The target is a Pseudomonas mRNA interferase toxin of the RelE/StbE family, from a type II toxin-antitoxin system.

Target sequence: MFKIQTTEQFRADFRLQLSRGPDLAAFKDVVRHLEKQLPLPPRHCDGQLVGAPGRWCCLVSYDWWLIYQCDIRAGAITLEQTGPHSYLFE

Starting antibody Fv, numbered sequentially along each chain: VH: QVQLVQSGAEVKKPGASVKVSCKGSGYNFTEYYIHWVRQAPGQRLEWIGEINPKVGQAKYNQKFKGRVTLTVDISASTAYMELSSLRSEDTAVYYCARLGEEDLGFIWGQGTLVTVSS VL: DVVMTQSPLSLPVTPGEPASISCRSSQSFHSYLGYMLLNWYLQKPGQSPQLLIYGVSNRASGVPDRFSGSGSGTDFTLKISRVEAEDVGVYYCMQWWDSPLTFGQGTKVEIK

Predicted structure:
Amino acid sequence: MFKIQTTEQFRADFRLQLSRGPDLAAFKDVVRHLEKQLPLPPRHCDGQLVGAPGRWCCLVSYDWWLIYQCDIRAGAITLEQTGPHSYLFE
Amino acid sequence: QVQLVQSGAEVKKPGASVKVSCKGSGYNFTEYYIHWVRQAPGQRLEWIGEINPKVGQAKYNQKFKGRVTLTVDISASTAYMELSSLRSEDTAVYYCARLGEEDLGFIWGQGTLVTVSS
Amino acid sequence: DVVMTQSPLSLPVTPGEPASISCRSSQSFHSYLGYMLLNWYLQKPGQSPQLLIYGVSNRASGVPDRFSGSGSGTDFTLKISRVEAEDVGVYYCMQWWDSPLTFGQGTKVEIK
Repeated sequence: MFKIQTTEQFRADFRLQLSRGPDLAAFKDVVRHLEKQLPLPPRHCDGQLVGAPGRWCCLVSYDWWLIYQCDIRAGAITLEQTGPHSYLFE
Repeated sequence: QVQLVQSGAEVKKPGASVKVSCKGSGYNFTEYYIHWVRQAPGQRLEWIGEINPKVGQAKYNQKFKGRVTLTVDISASTAYMELSSLRSEDTAVYYCARLGEEDLGFIWGQGTLVTVSS
Repeated sequence: DVVMTQSPLSLPVTPGEPASISCRSSQSFHSYLGYMLLNWYLQKPGQSPQLLIYGVSNRASGVPDRFSGSGSGTDFTLKISRVEAEDVGVYYCMQWWDSPLTFGQGTKVEIK
């Protein structure tokens, strides 16, 4: 299983998202797929960020996105940012 | 500022029901879940459940399922907890609470003492 | 349900001395994600609980730096480097990573 790591920015983003009544079950399921290196179901719209090799973006649930980095060599997933589309992309 | 103001103390007999209200102000009421927690005298805090005010959907601690009903009145910015078939062990202070955005700590109402005695 | 077990349940302290409160969970949390939802509260006599520590180790706004939190796996600790008279009350750990949200039994801190 891959190790899950978080950045300080992710932890702040996640607290803000959770304060508003999150779909925590959906988030747990996304993280479980990432840990086990399982393909995310198509509904999560997983894709590599343009111009940022190794960084990915997926849809957790309605208007809740997750930006993460996959480091295959280290066997690690780093959760970098999360939140509504407008919050993440201004 | 965010405030949760609860209804006053209640004295009930075993077998009755109680309905506690929790009025939220200083924020957009529909954007934050309302949690309910109780504390019997000398006992630990005990989570009862939560309700999403936007859609009225509640989740319950299995311990209380079947006896507790959580509801909201969005137009009044008020959440309600109704506990039925009261027993003496239901004597407790009942709190409503909402999460803070920066620290995910509960912002608590003042508490409502419910006393169940014959 | 995740059971949170605190030790000690009663902690008489002398002002100026350190204090330490332990909290153990019946299940290991997911690393950083589970830890983000592990909090400590202080309930002073006659008051609602107040947040002290969130996410294992972060002090809430206005909380003095004599309070600190640490831990991992199933074992978590709240420390007070120098107890003051205003620190009396009941301290609770809490988790809500797994439903239902659960609290420890509480640790009553009092001046002896």

All structures and changes in binding described here come from computation, not experiment.

Q: What do heavy-chain Y32W and E101T do together with light-chain W97D?

A: They are predicted to diminish binding, so the starting design remains the parent, the best design so far. In it, heavy-chain Y32 lies against target S19 and R20, and heavy-chain E101 forms a salt bridge with R20. Light-chain W97 rests on target F14 and K28. The variant cannot be placed reliably, so its contacts are unknown, but threonine lacks the charge for that bridge and aspartate lacks tryptophan's broad nonpolar face.

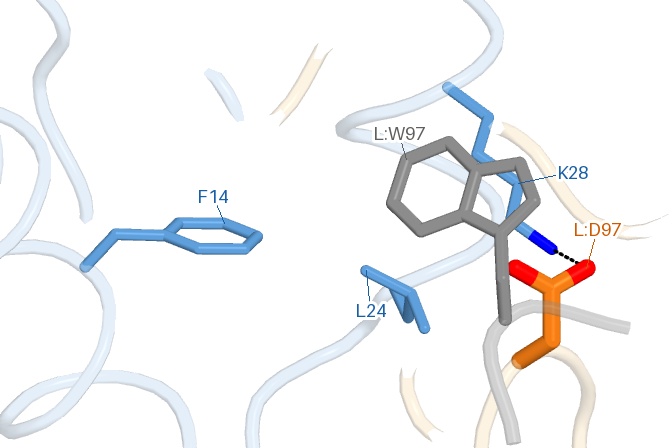
Light-chain W97D beside target F14, L24 and K28, with the old side chain gray, the new one orange and the target's residues blue. These views use one predicted model apiece and draw its polar contacts as dashes; the description keeps to bonds found in a majority of the models.

Q: How does heavy-chain E101H fare with heavy-chain L104Q?

A: The pair is inferior to the parent by the score. Heavy-chain L104 ordinarily sits against R15, L18 and S19 on a target helix, while heavy-chain E101 meets L16, S19 and R20. No dependable binding mode emerges for the variant. Making the leucine polar or removing the acid could each be costly.

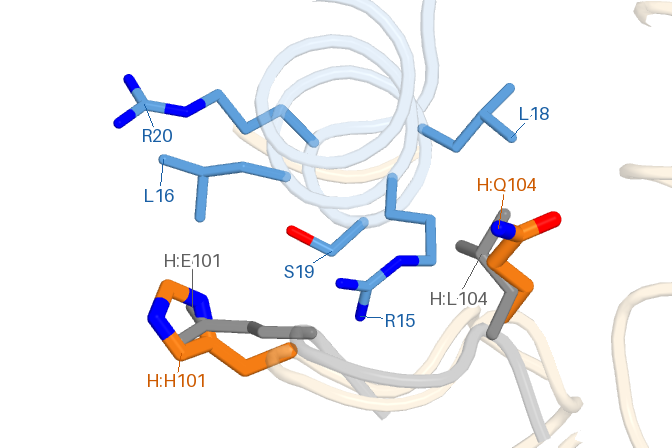
Heavy-chain L104Q and E101H with target R15, L16, L18, S19 and R20.

Q: What about heavy-chain Y32R and E101Y?

A: This variant is predicted to bind more weakly. Both original residues contact target R20, so the substitutions may put a positive charge near that arginine while removing its negative partner. Repulsion is only an inference, since the new geometry is uncertain.

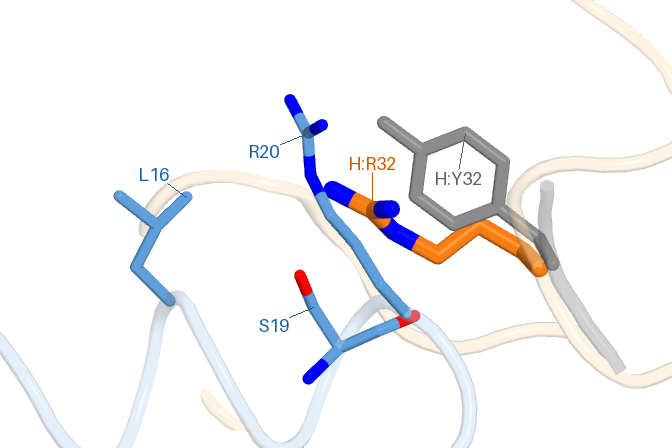
Heavy-chain Y32R, overlaid on the parent's pose, with target L16, S19 and R20.

Q: What happens when heavy-chain Y33H accompanies heavy-chain E101H?

A: The result is a predicted loss. In the parent, heavy-chain Y33 leans on G21 in a target loop. Histidine offers a smaller ring there, and at position 101 it lacks the negative charge that suits target R20. Where either histidine settles is unresolved.

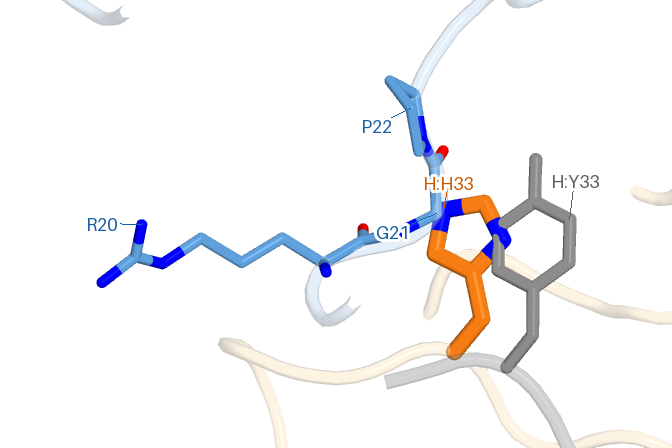
Heavy-chain Y33H with target R20, G21 and P22.

Q: How do light-chain L33W, L37W and W97Q compare with the parent?

A: By the score, they are inferior. All three original residues meet hydrophobic parts of the target: light-chain L33 touches F10, F14 and F27, light-chain L37 touches L18, and light-chain W97 covers F14. The variant has no trustworthy placement. Tryptophans may be too bulky for the leucine sites, and glutamine may be a poor partner for a phenylalanine.

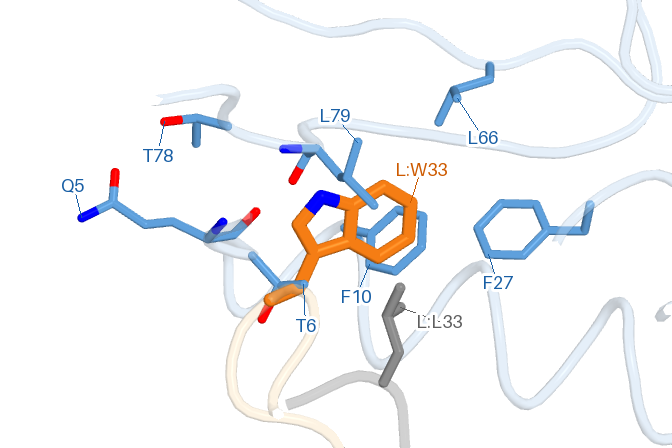
Light-chain L33W, overlaid on the parent's pose, with target Q5, T6, F10, F27, L66, T78 and L79.

Q: What follows from heavy-chain Y32L with light-chain H30R and W97E?

A: Weaker binding is predicted. The round removes the heavy-chain ring beside target S19 and R20 and the light-chain ring beside target F14 and K28, while light-chain H30 has no consistent contact to lose. Glutamate could in principle pair with K28, but no reliable structure supports that.

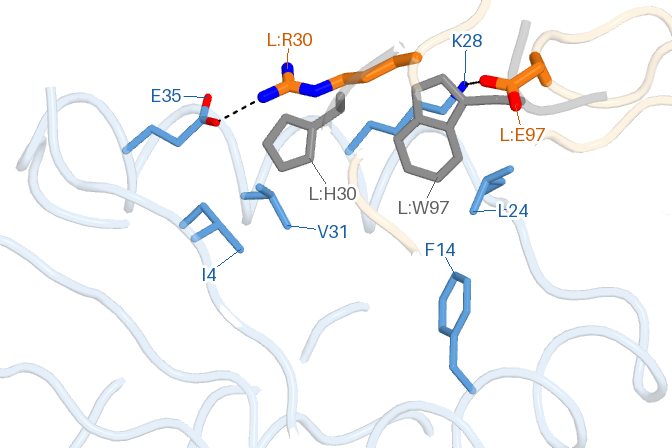
Light-chain W97E and H30R with target I4, F14, L24, K28, V31 and E35.

Q: What is the effect of light-chain M36W and D98Q?

A: It is a predicted loss. In the parent, light-chain M36 fits against target R11 and F14, and light-chain D98 forms a salt bridge with target K28. The new contacts are unknown, but neutral glutamine cannot keep the charge pair, and rigid tryptophan may not fit where flexible methionine does.

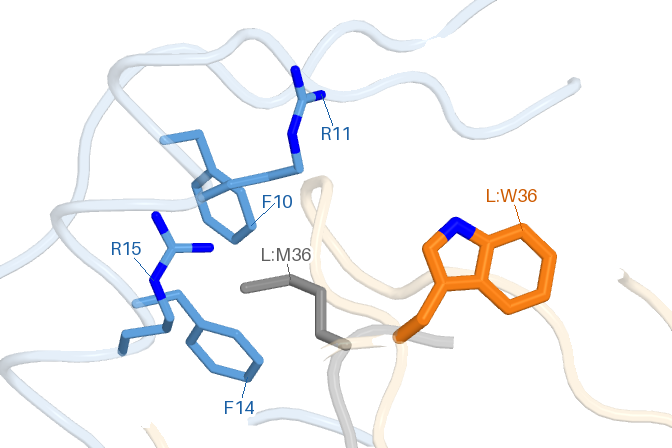
Light-chain M36W, overlaid on the parent's pose, with target F10, R11, F14 and R15.

Q: How does the design respond to heavy-chain N28T and Q57K plus light-chain H30K?

A: It is inferior by the score. None of the original residues holds a stable contact with the target, and the variant's position is uncertain, so the contacts do not explain this result.

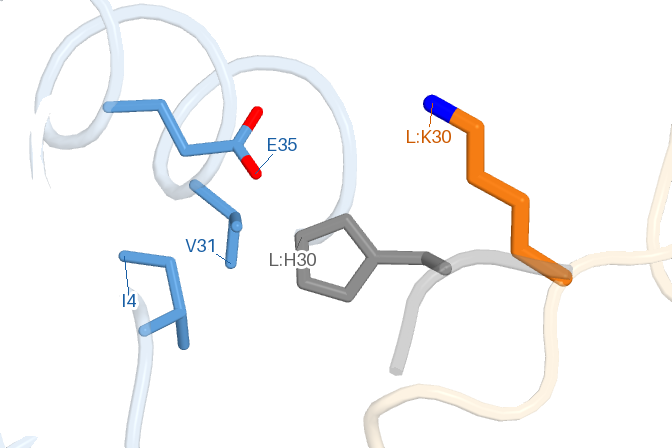
Light-chain H30K with target I4, V31 and E35.

Q: What comes of heavy-chain L99G with light-chain M36Y?

A: Together they are predicted to diminish binding. Glycine removes the heavy-chain side chain that meets target S19 and may loosen its loop. Tyrosine puts a stiff ring where the light-chain methionine meets target R11 and F14. Either could matter, and the modelled complex is too uncertain to say more.

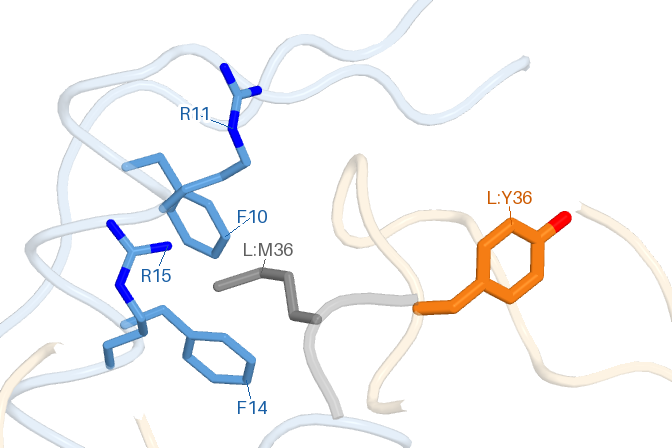
Light-chain M36Y, overlaid on the parent's pose, with target F10, R11, F14 and R15.

Q: And heavy-chain G100L with heavy-chain E101K?

A: The variant is predicted to bind more weakly. Heavy-chain G100 only grazes target S19, whereas heavy-chain E101 pairs with target R20. Lysine reverses that charge, and leucine could crowd the loop, although no firm pose confirms either idea.

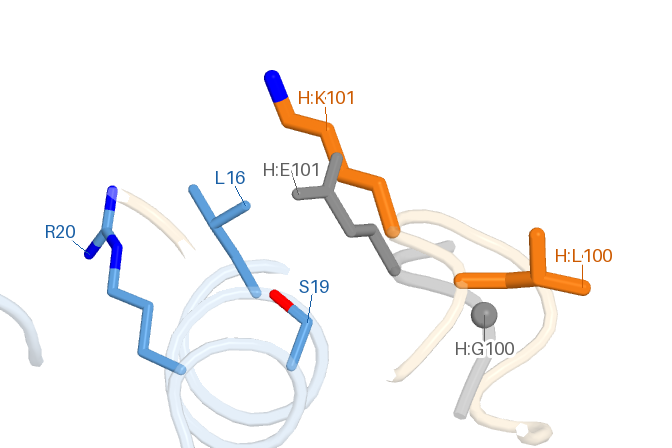
Heavy-chain E101K and G100L with target L16, S19 and R20.

Q: Where do heavy-chain Y32G and G100R leave the design?

A: They bring a predicted loss, so the starting design is still the parent. Glycine strips away the ring that meets target S19 and R20, while arginine adds bulk and positive charge near the same stretch. Both are plausible costs, but the variant's arrangement is undetermined.

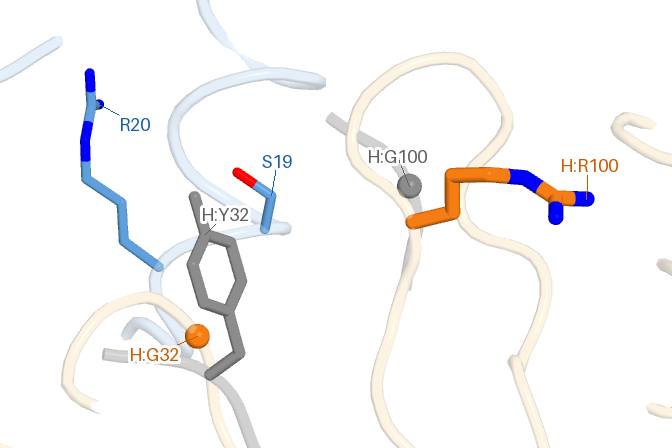
Heavy-chain Y32G and G100R with target S19 and R20.

Q: What do heavy-chain L99I and light-chain D98E do?

A: They are predicted to boost binding, and both pass into the new parent. Heavy-chain I99 keeps the contact with target S19 and also reaches G21. Light-chain E98, one carbon longer than aspartate, preserves the salt bridge with target K28.

Elsewhere, heavy-chain E31 gains a salt bridge with target R20, and heavy-chain Y33 gains a backbone-to-backbone hydrogen bond with R20 and contact with P22. Heavy-chain E101 loses target L16, and light-chain M36 loses target F14. These conservative substitutions may seat the target loop more snugly, though neither is tested alone.

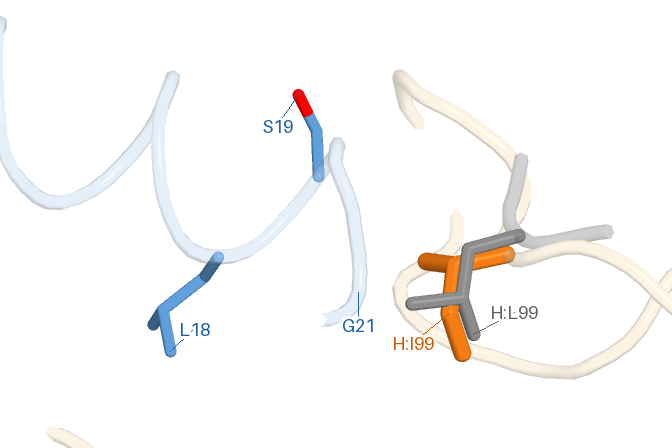
Heavy-chain L99I with target L18, S19 and G21, the old binder overlaid on the new pose.

Q: How does heavy-chain Y33N fare alongside light-chain Y35V?

A: The pair is inferior by the score and is dropped. Heavy-chain N33 keeps the backbone hydrogen bond with target R20 and adds one to the backbone of G21, but gives up tyrosine's packing against R20 and P22. Light-chain V35 still meets target F14 and L18, as the tyrosine does. Heavy-chain K59 stops packing against target D23, while heavy-chain E101 regains L16 and light-chain L33 picks up target T6 and L79. Lost coverage of the target loop may outweigh these additions.

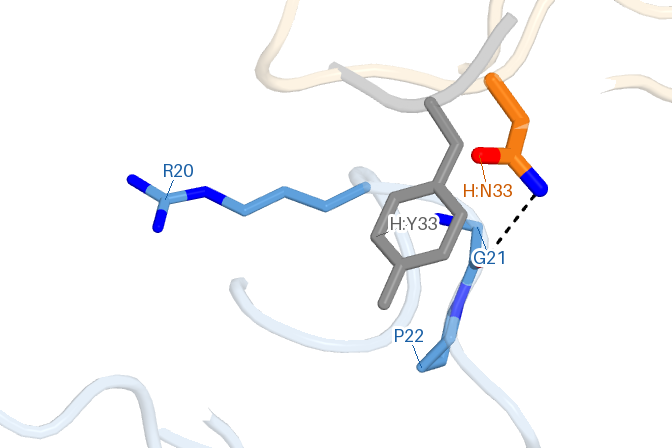
Heavy-chain Y33N with target R20, G21 and P22.

Q: What happens with heavy-chain Y33M and K59I?

A: The predicted loss is large, and the parent stays. Heavy-chain M33 touches only target G21, losing the packing against R20 and P22 as well as the backbone hydrogen bond. Heavy-chain K59 forms a salt bridge with target D23, whereas isoleucine finds no lasting partner. Light-chain Y32 gains contact with target I4, but weakening both holds on the target's R20 to D23 stretch probably counts for much more.

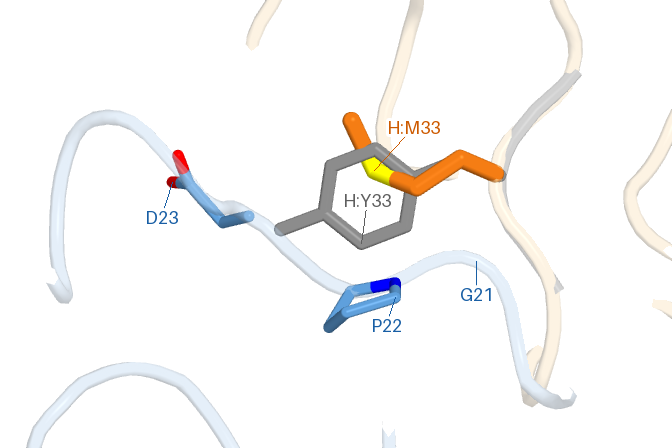
Heavy-chain Y33M with target G21, P22 and D23, the old binder overlaid on the new pose.

Q: What about heavy-chain Y32H with light-chain L101W?

A: This variant is predicted to bind more tightly and becomes the parent. Heavy-chain H32 trades tyrosine's packing against target S19 and R20 for a hydrogen bond to the S19 backbone. Light-chain L101 has no regular contact, while the larger tryptophan just brushes target G21, P22 and D23. Light-chain Y32 also gains target I4. A small polar ring may suit the backbone near the end of the target helix, but the credit cannot be divided.

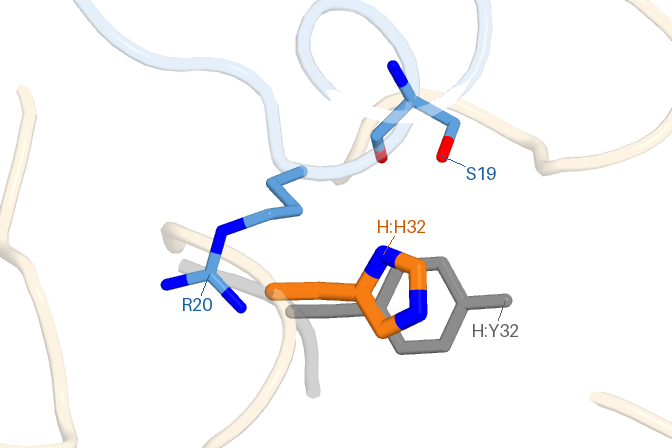
Heavy-chain Y32H with target S19 and R20.

Q: How do heavy-chain E31W and K54E combine with light-chain Y35V?

A: The combination is superior by the score, and all three are kept. Heavy-chain E31 only skims target R20 in this parent, whereas W31 lies against L16, R20 and P84 and makes a backbone hydrogen bond with R20. Heavy-chain K54E exchanges a salt bridge with target D63 for one with R20 and keeps contact with Y62, though it leaves an acid near the acidic D63.

Light-chain V35 retains only a faint touch on target L18 where tyrosine meets both F14 and L18, and light-chain Y32 loses target F27. The gains around R20 plausibly outweigh these costs. Light-chain Y35V also appears in a losing round, so its own effect is unclear.

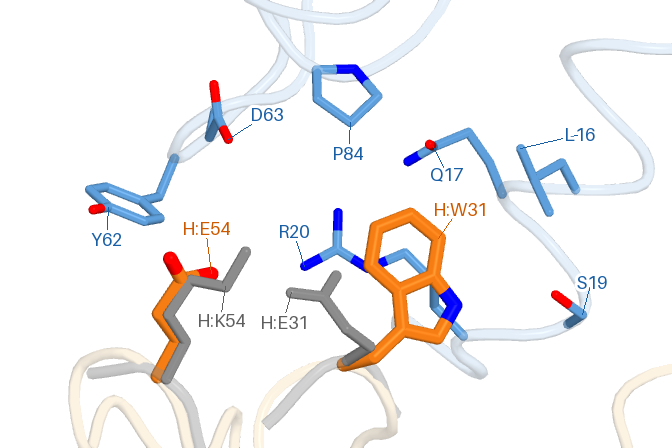
Heavy-chain E31W and K54E with target L16, Q17, S19, R20, Y62, D63 and P84.

Q: Which design is best overall?

A: It carries heavy-chain E31W, Y32H, K54E and L99I with light-chain Y35V, D98E and L101W. It is far superior to the start by the score, and its interface is modelled with confidence.

Final sequence: VH: QVQLVQSGAEVKKPGASVKVSCKGSGYNFTWHYIHWVRQAPGQRLEWIGEINPEVGQAKYNQKFKGRVTLTVDISASTAYMELSSLRSEDTAVYYCARIGEEDLGFIWGQGTLVTVSS VL: DVVMTQSPLSLPVTPGEPASISCRSSQSFHSYLGVMLLNWYLQKPGQSPQLLIYGVSNRASGVPDRFSGSGSGTDFTLKISRVEAEDVGVYYCMQWWESPWTFGQGTKVEIK

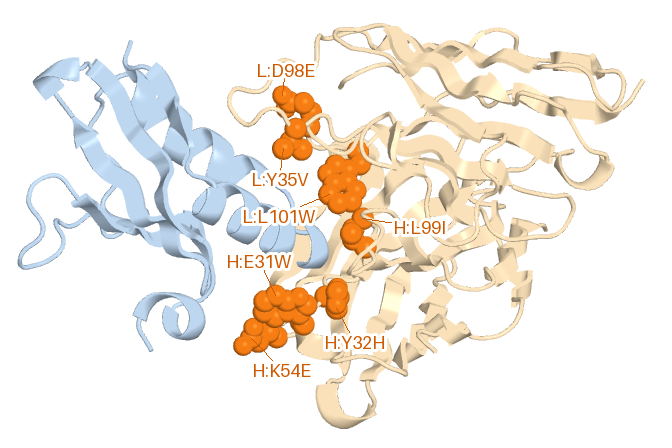
The whole final complex, with the target pale blue, the binder pale orange and the side chains that differ from the start as orange spheres.

Q: What does this target want from a binder?

A: The predictions favor a close hold on target S19 to D23, where a helix runs into a loop. Heavy-chain W31 and Y33 supply broad aromatic surfaces, heavy-chain I99 adds compact packing, and heavy-chain H32, H35 and E50 hydrogen-bond to the target backbone. They also favor complementary charges: heavy-chain E54 for target R20, heavy-chain K59 for target D23, and an acid at light-chain 98 for target K28.

The target's hydrophobic helical surface is matched by nonpolar side chains. Light-chain L33 meets target F10, F14 and F27, light-chain L37 and W96 join heavy-chain L104 around target L18, and light-chain W97 lies along target L24 and K28.

The predictions disfavor variants that replace heavy-chain Y33 or E101, make light-chain W97 polar, put an aromatic ring at light-chain 36, or remove the charges facing target D23 and K28. Every round combines substitutions, so these preferences are inferred from patterns across variants.